Biochemist: What is the target, and what does the starting design look like?

The target, an AMMECR1 domain-containing protein from the Parcubacteria group: MNAPAKLAKMVAEYYVKTQTAPDLSGQQPAELLLQRACYVYLYQKPGQRLRAVFGRPLPQCNNLAQEITANTIAAISQSKHITIRRADLSSISYSVAVLDAVQRINDYHHLDPHRYGLYLLSDQGKTSVILPQRPGIETAQDQFATALRESGINLRQEAISLYRFGVQYYD

The starting design, a 76-residue minibinder: MIDLNDPFMLVFLSILLSKGGFSLEEINKIINSLSDESLFKVLKAYDEFYDSGDFSEEAQKEFVRKYRKIIEEALQ

Co-folded model of the target and the binder:
């Protein structure tokens, strides 16, 4: 288990057991000290059914260790229908998607759903994030249309900004 | 029937306009500002263009050139 996934596991177990955030004042691996956005995924074993996920396309914390900690807690605490309990912890696996800095694109030639995710936002505050290599998305048109559908953006009424980003998964 | 709010039609038009040299900001303004009549004309023409089977880069640029006057009025 790599450092991002190992941290997510420790944070989830600590939070479920204590209902408090763990203290990260100790030494962190260098790879966790960079400022990066991430998505934290908690899967049910066996079968890898998604139990919880939380993330944002832009970093909200000073470094990745803090970002993983906050997002893991948010994934657990904001799951409104299925509580992750202490007895569940042995059957949970963790994946962390670490995002590169988002890059604004000025035309649609720069969309590439195999290489890049899409962060779409409107001037009315609607957003969507589509990760790269998402099943069912083969073309730039597919990625863009999916982002519009998930965000509820109406192109006749809203102006949009497009950003692309790379992702590295850790599990 | 052409739905002027159909996200798939608007996505295809947006990408075609990009190939015709319009920036994202210009495309945003075009989609926001075209009258229903003008947008219907452009989307109807796109539907017929799609049915023609010629999707070469030259054909796509010619489509944008042919309708450029209507499109550029939305930018003023």
């Amino acid at each position: 288990m790599n450092a991002p996934a190992k941290l997510a596991k420790m944070v989830a177990e600590y939070y479920v057991k204590t209902q408090t955030a763990p203290d990260l004042s100790g030494q962190q691996p260098a790879e966790l000290l960079l400022q990066r956005a991430c998505y934290v995924y908690l899967y049910q074993k066996p079968g890898q059914r998604l139990r919880a996920v939380f993330g944002r396309p832009l970093p909200q914390c000073n470094n990745l260790a803090q970002e993983i900690t906050a997002n893991t807690i948010a994934a657990i605490s904001q799951s409104k229908h299925i509580t992750i309990r202490r007895a569940d912890l042995s059957s949970i696996s963790y994946s962390v998607a670490v995002l590169d800095a988002v890059q604004r694109i000025n035309d649609y030639h720069h969309l590439d759903p195999h290489r890049y995710g899409l962060y779409l936002l409107s001037d009315q505050g609607k957003t969507s994030v589509i990760l790269p290599q998402r099943p069912g998305i083969e073309t730039a048109q597919d990625q863009f249309a999916t982002a519009l559908r998930e965000s509820g953006i109406n192109l006749r009424q809203e102006a949009i900004s497009l950003y692309r980003f790379g992702v590295q998964y850790y599990d | 029937m052409i739905d002027l709010n159909d996200p798939f039609m608007l996505v295809f038009l947006s990408i075609l306009l990009s190939k015709g040299g319009f920036s994202l900001e210009e495309i945003n303004k075009i989609i926001n500002s075209l009258s229903d009549e003008s947008l219907f004309k452009v989307l109807k023409a796109y539907d017929e263009f799609y049915d023609s089977g010629d999707f070469s880069e030259e054909a796509q640029k010619e489509f944008v050139r042919k309708y450029r006057k209507i499109i550029e009025e939305a930018l003023q």

Structural biologist: All structures and binding changes here come from computational prediction, not measurement. The binder's first helix lies against target Y108 and the target helix carrying Q141, F144, A145 and L148. Its second helix reaches from target N106 to the region around I160. Binder I31, L34, D36 and L39 gather around target R156, with D36 forming a salt bridge.

Biochemist: In the binder's second helix, N28 packs against target A159 and hydrogen-bonds to the backbone of I160. What does N28E do?

Structural biologist: It ranks worse, and no reliable binding pose emerges. Asparagine's amide can donate a hydrogen bond to a backbone carbonyl, whereas charged glutamate cannot, which may be the problem. We keep the starting design.

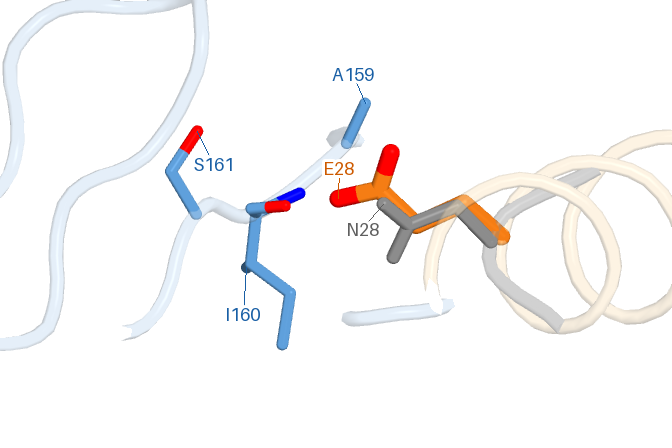
N28E overlaid on the earlier pose near target A159 and I160, with the old side chain gray, the new one orange and target residues blue. Only one of the repeated predictions is pictured each time, with dashes for its possible hydrogen bonds; the discussion ignores those that don't recur across predictions.

Biochemist: Binder S18, in the first helix, touches target Y108 and hydrogen-bonds to its backbone. What about S18N?

Structural biologist: Predicted binding is stronger, making this the current lead. Asparagine keeps both interactions and also reaches target D107, while binder P7 picks up target R149. The longer polar side chain probably fits this loop more fully.

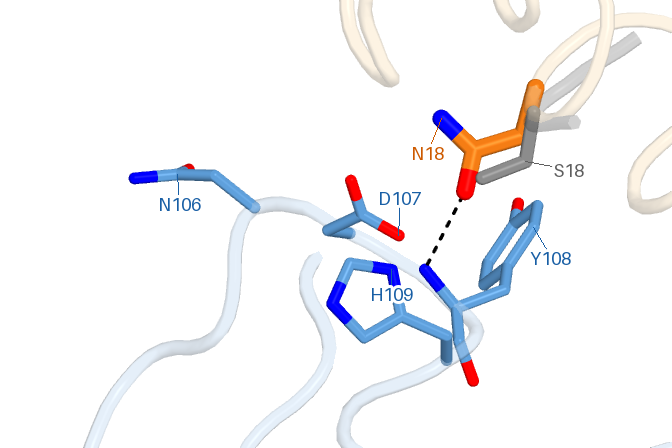
S18N beside target D107 and Y108.

Biochemist: Binder S14, a turn earlier, also rests on target Y108. How does S14M compare?

Structural biologist: It ranks about the same, so serine stays. Methionine extends to target F144, L155 and I160, but binder L10 and I31 lose their packing against target R156. The gains and losses may cancel.

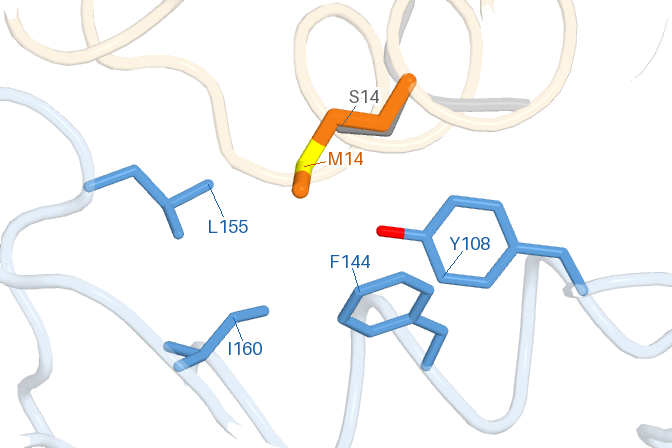
S14M with target Y108, F144, L155 and I160.

Biochemist: On the same helix, V11 packs against target Q141, F144 and A145. What happens with V11F?

Structural biologist: The variant ranks far worse and has no dependable pose. Valine sits close against the target helix, where there is probably too little room for a ring.

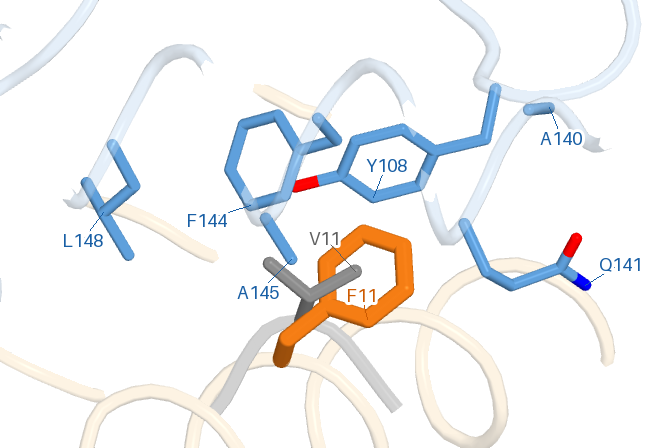
V11F among target Q141, F144 and A145.

Biochemist: Near the start of that helix, binder P7 touches target L148 and R149. And P7F?

Structural biologist: Predicted binding is much weaker, with the binder's placement uncertain. Proline is compact and suits the beginning of a helix, so phenylalanine may both crowd the target and alter the local backbone.

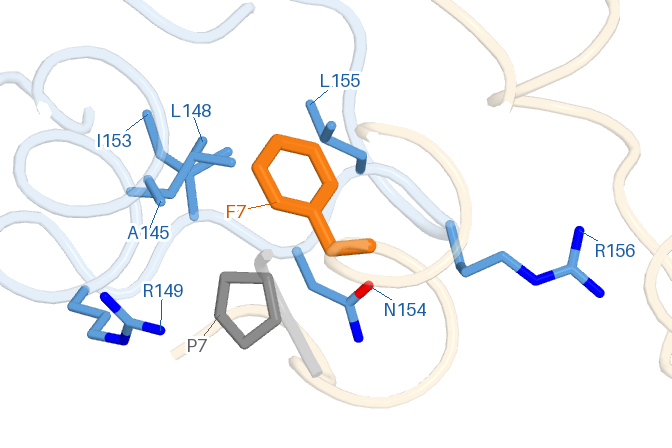
P7F overlaid on the earlier pose near target L148 and R149.

Biochemist: Back at binder V11, against target Q141, F144 and A145, how does V11E fare?

Structural biologist: Far worse than the current lead, again without a trustworthy pose. Burying a charge against a largely nonpolar patch is costly. Taken with V11F, this suggests the position needs to be both small and hydrophobic.

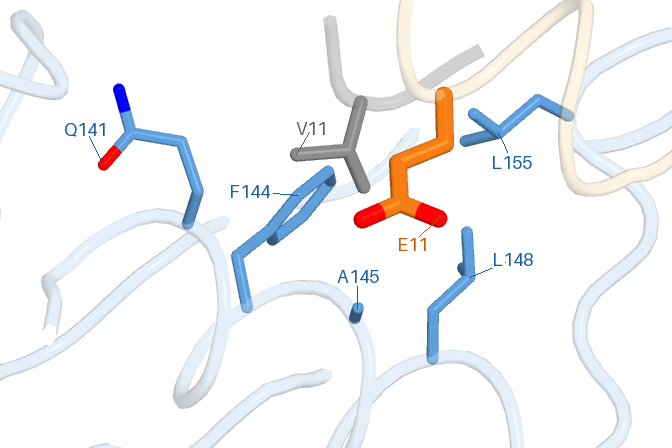
V11E facing target Q141, F144 and A145.

Biochemist: Binder I27, in the second helix, only grazes target Y108. What comes of I27Y?

Structural biologist: It ranks much worse, and the complex cannot be placed with confidence. So light a contact doesn't explain that. Perhaps tyrosine disturbs the packing between the binder's own helices.

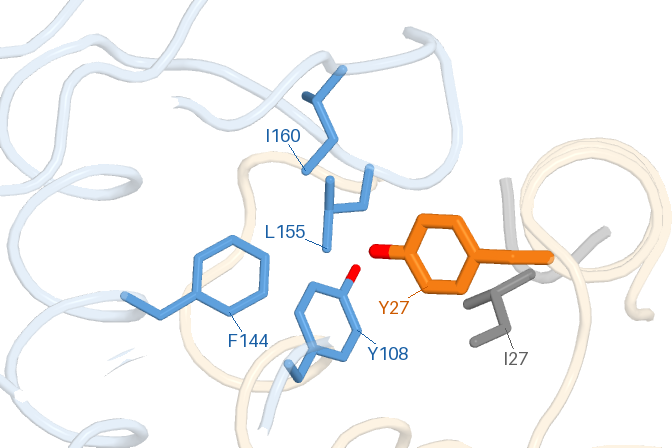
I27Y overlaid on the earlier pose near target Y108, F144, L155 and I160.

Biochemist: In the binder's third helix, L39 lies against target R156. What does L39F give?

Structural biologist: A large drop in predicted binding, and no convincing pose. Leucine can pack along the nonpolar part of arginine's side chain, and a rigid ring may not fit among the binder residues gathered there.

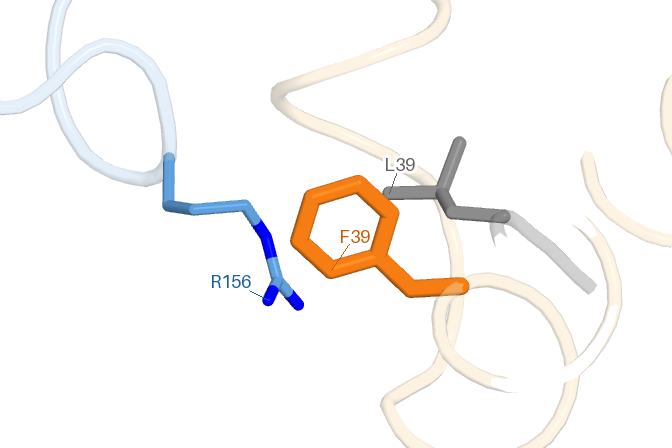
L39F next to target R156.

Biochemist: Binder L24, in the second helix, contacts target N106, Y108 and L162. How about L24R?

Structural biologist: That ranks far worse too, leaving the binding mode unresolved. Leucine covers a partly hydrophobic patch, which a long, charged arginine probably suits poorly. The current lead still carries only S18N.

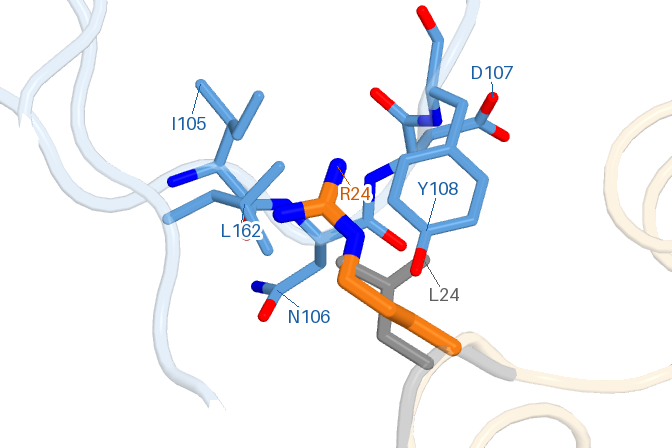
L24R overlaid on the earlier pose near target N106, Y108 and L162.

Biochemist: Binder F8, in the first helix, packs against target Q141. What is the effect of F8Y?

Structural biologist: The variant ranks better and becomes the current lead. Tyrosine keeps that packing, hydrogen-bonds to Q141 and touches target A145, while binder N32 gains contact with target Q157. A ring with a polar tip seems to suit this partly polar surface.

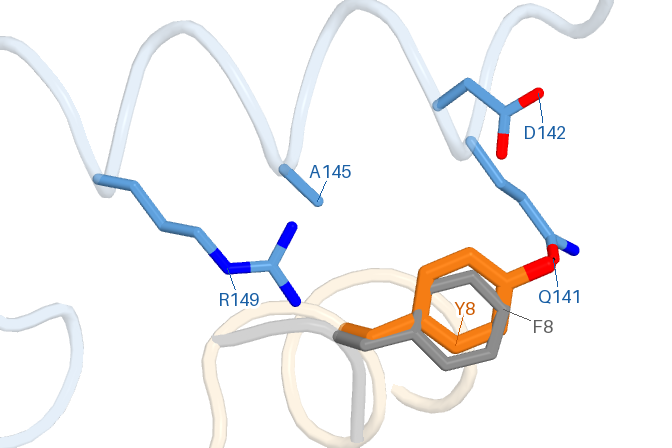
F8Y with target Q141 and A145.

Biochemist: Binder E25, in the second helix, starts out paired with target R104 but has no persistent target contact in the current lead. What about E25L?

Structural biologist: Predicted binding is weaker, so glutamate stays. Leucine finds no lasting partner either. Elsewhere a few contacts appear, but binder D6 and P7 lose target R149, and Y8 loses its hydrogen bond. Local contacts don't explain this, though an exposed leucine or the lost negative charge could matter.

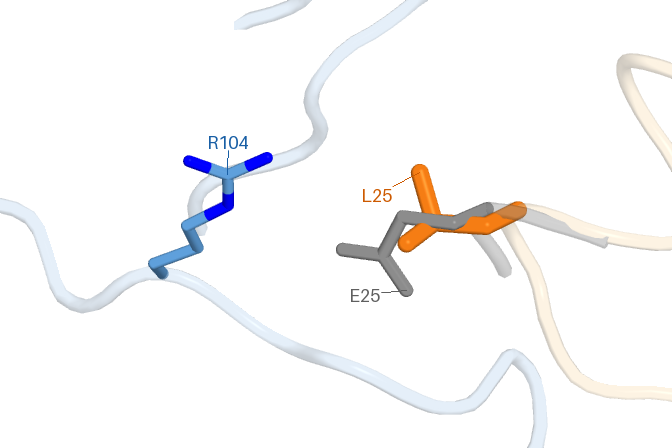
E25L near target R104.

Biochemist: Binder N18 packs against target D107 and Y108 and bonds to the Y108 backbone. What if it reverts, with N18S?

Structural biologist: It ranks far worse. Serine still touches Y108, but hydrogen-bonds to D107 instead of the Y108 backbone. The same D6, P7 and Y8 interactions disappear as with E25L, although binder F12 and I27 gain contacts. Both directions of the swap favor asparagine, plausibly for its reach, so it stays.

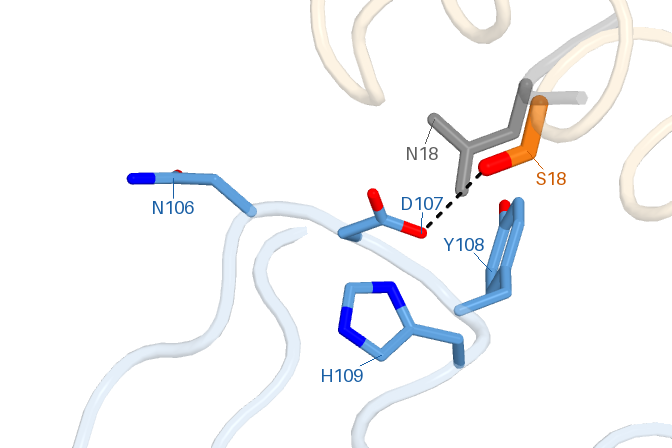
N18S beside target D107 and Y108.

Biochemist: Binder I15, in the first helix, spans target Y108 and Q141. How does I15F do?

Structural biologist: Stronger predicted binding makes it the current lead. Phenylalanine keeps both contacts and adds target A140, suggesting there is space for a ring. Binder L4, N5 and F12 gain contacts with target R156, N154 and Q141, respectively. The D6 and P7 contacts with R149 and the Y8 hydrogen bond vanish here too, so they don't appear essential.

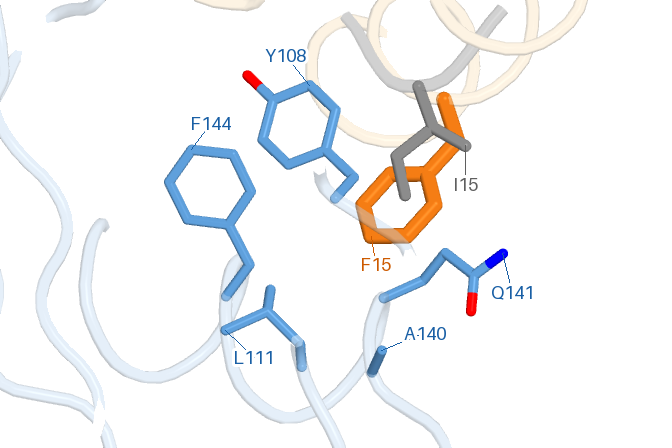
I15F among target Y108, A140 and Q141.

Biochemist: A turn away, binder F12 now leans on target Q141. And F12R?

Structural biologist: The ranking is essentially unchanged, and we keep phenylalanine. Arginine only brushes Q141, and the new L4 and N5 contacts go. This position probably lies at the rim, where a charge can stay in water.

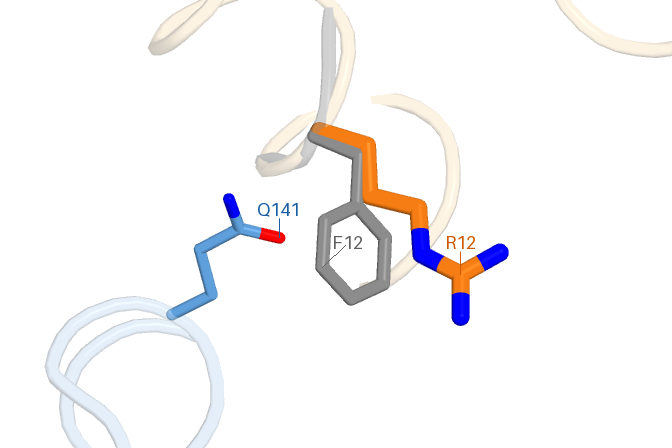
F12R beside target Q141.

Biochemist: Binder K19, late in the first helix, has no consistent contact with the target. What happens with K19Y?

Structural biologist: Predicted binding is far weaker, so lysine stays. Tyrosine touches target A101, but the binder shifts its pose. The new contact may come at the expense of a better overall fit.

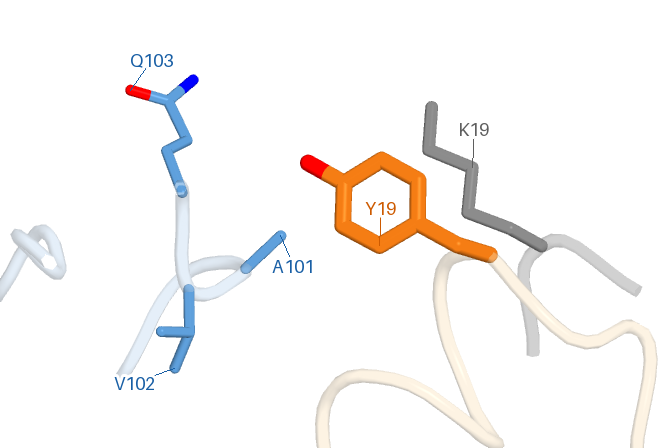
K19Y near target A101, V102 and Q103, with the earlier binder overlaid on the new pose.

Biochemist: In the current lead, binder N28 hydrogen-bonds to the backbone of target I160. What does N28Q do?

Structural biologist: It ranks better and takes over as the current lead. Glutamine keeps the bond and adds packing against I160. Binder P7 regains target R149 and I31 makes a backbone hydrogen bond to target R156, while the L4, N5 and F12 contacts drop away. Glutamate has similar length yet ranks worse in the starting design, so the neutral, hydrogen-donating amide probably matters alongside reach.

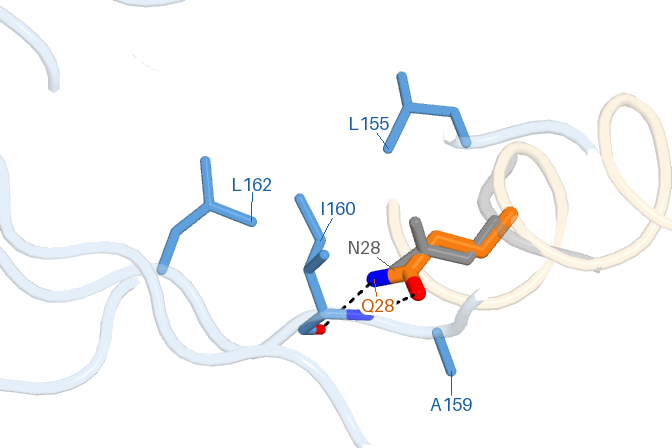
N28Q with target A159 and I160.

Biochemist: Binder L10, in the first helix, packs against target L155 and R156. How does L10D compare?

Structural biologist: It ranks much worse, with no well-defined pose. Despite the nearby arginine, a short, charged aspartate is probably a poor replacement for leucine's hydrophobic contact with L155.

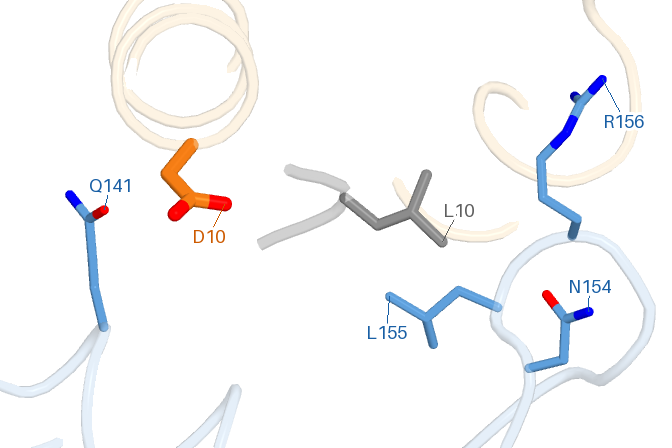
L10D overlaid on the earlier pose near target L155 and R156.

Biochemist: Binder Y8 now rests on target A145. What about Y8I?

Structural biologist: Predicted binding is weaker, so tyrosine stays. Isoleucine only skims target A145 and R149, although binder F12 regains target Q141. The shorter, branched side chain probably covers this surface less well.

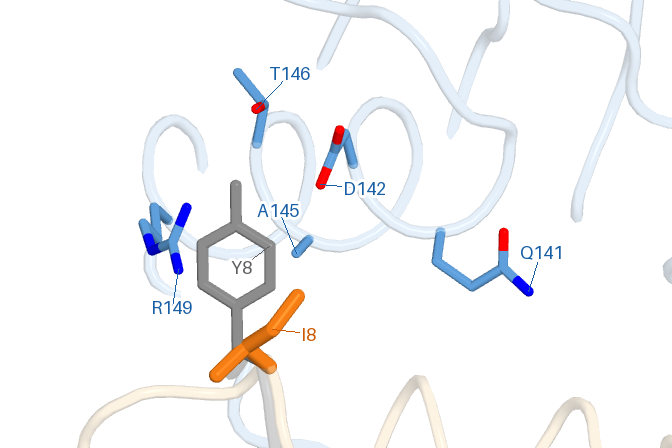
Y8I near target Q141, A145 and R149.

Biochemist: Which design comes out best overall?

Structural biologist: The one combining S18N, F8Y, I15F and N28Q. It ranks far better than the start, and its interface is predicted with confidence.

Its sequence: MIDLNDPYMLVFLSFLLNKGGFSLEEIQKIINSLSDESLFKVLKAYDEFYDSGDFSEEAQKEFVRKYRKIIEEALQ

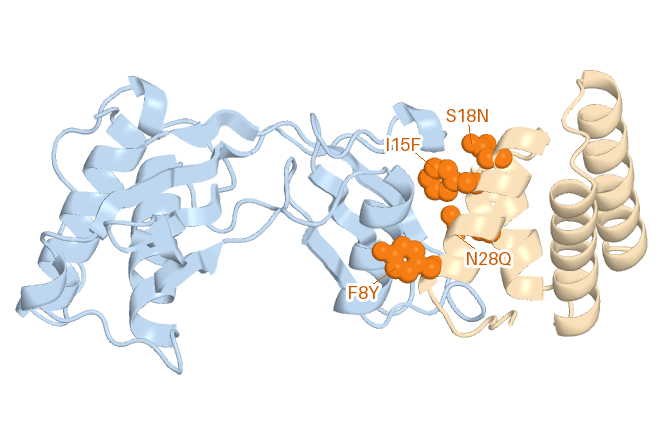
The final complex, with the target pale blue, the binder pale orange and the side chains that differ from the start as orange spheres.

Biochemist: So what does this target want from a binder?

Structural biologist: The predictions favor a closely fitted hydrophobic face: compact P7 and V11 against the target helix spanning Q141 to R149, L10 against target L155, and L24 beside target Y108. Around target R156, the best design retains I31 and L39 for packing, D36 for a salt bridge, and backbone hydrogen bonds from I31 and L34.

Aromatic side chains are favored at binder position 15, between target Y108 and A140, and at position 8, where tyrosine covers target A145. Neutral amides do best at position 18, with asparagine against target Y108, and position 28, with glutamine bonding to the target I160 backbone. Positions 12 and 14 tolerate the substitutions tried, without gain.

The predictions argue against charges at binder positions 10, 11, 24 and 28, and against bulky rings at 7, 11, 27 and 39. They also favor keeping K19 and E25, even though neither holds a steady contact with the target.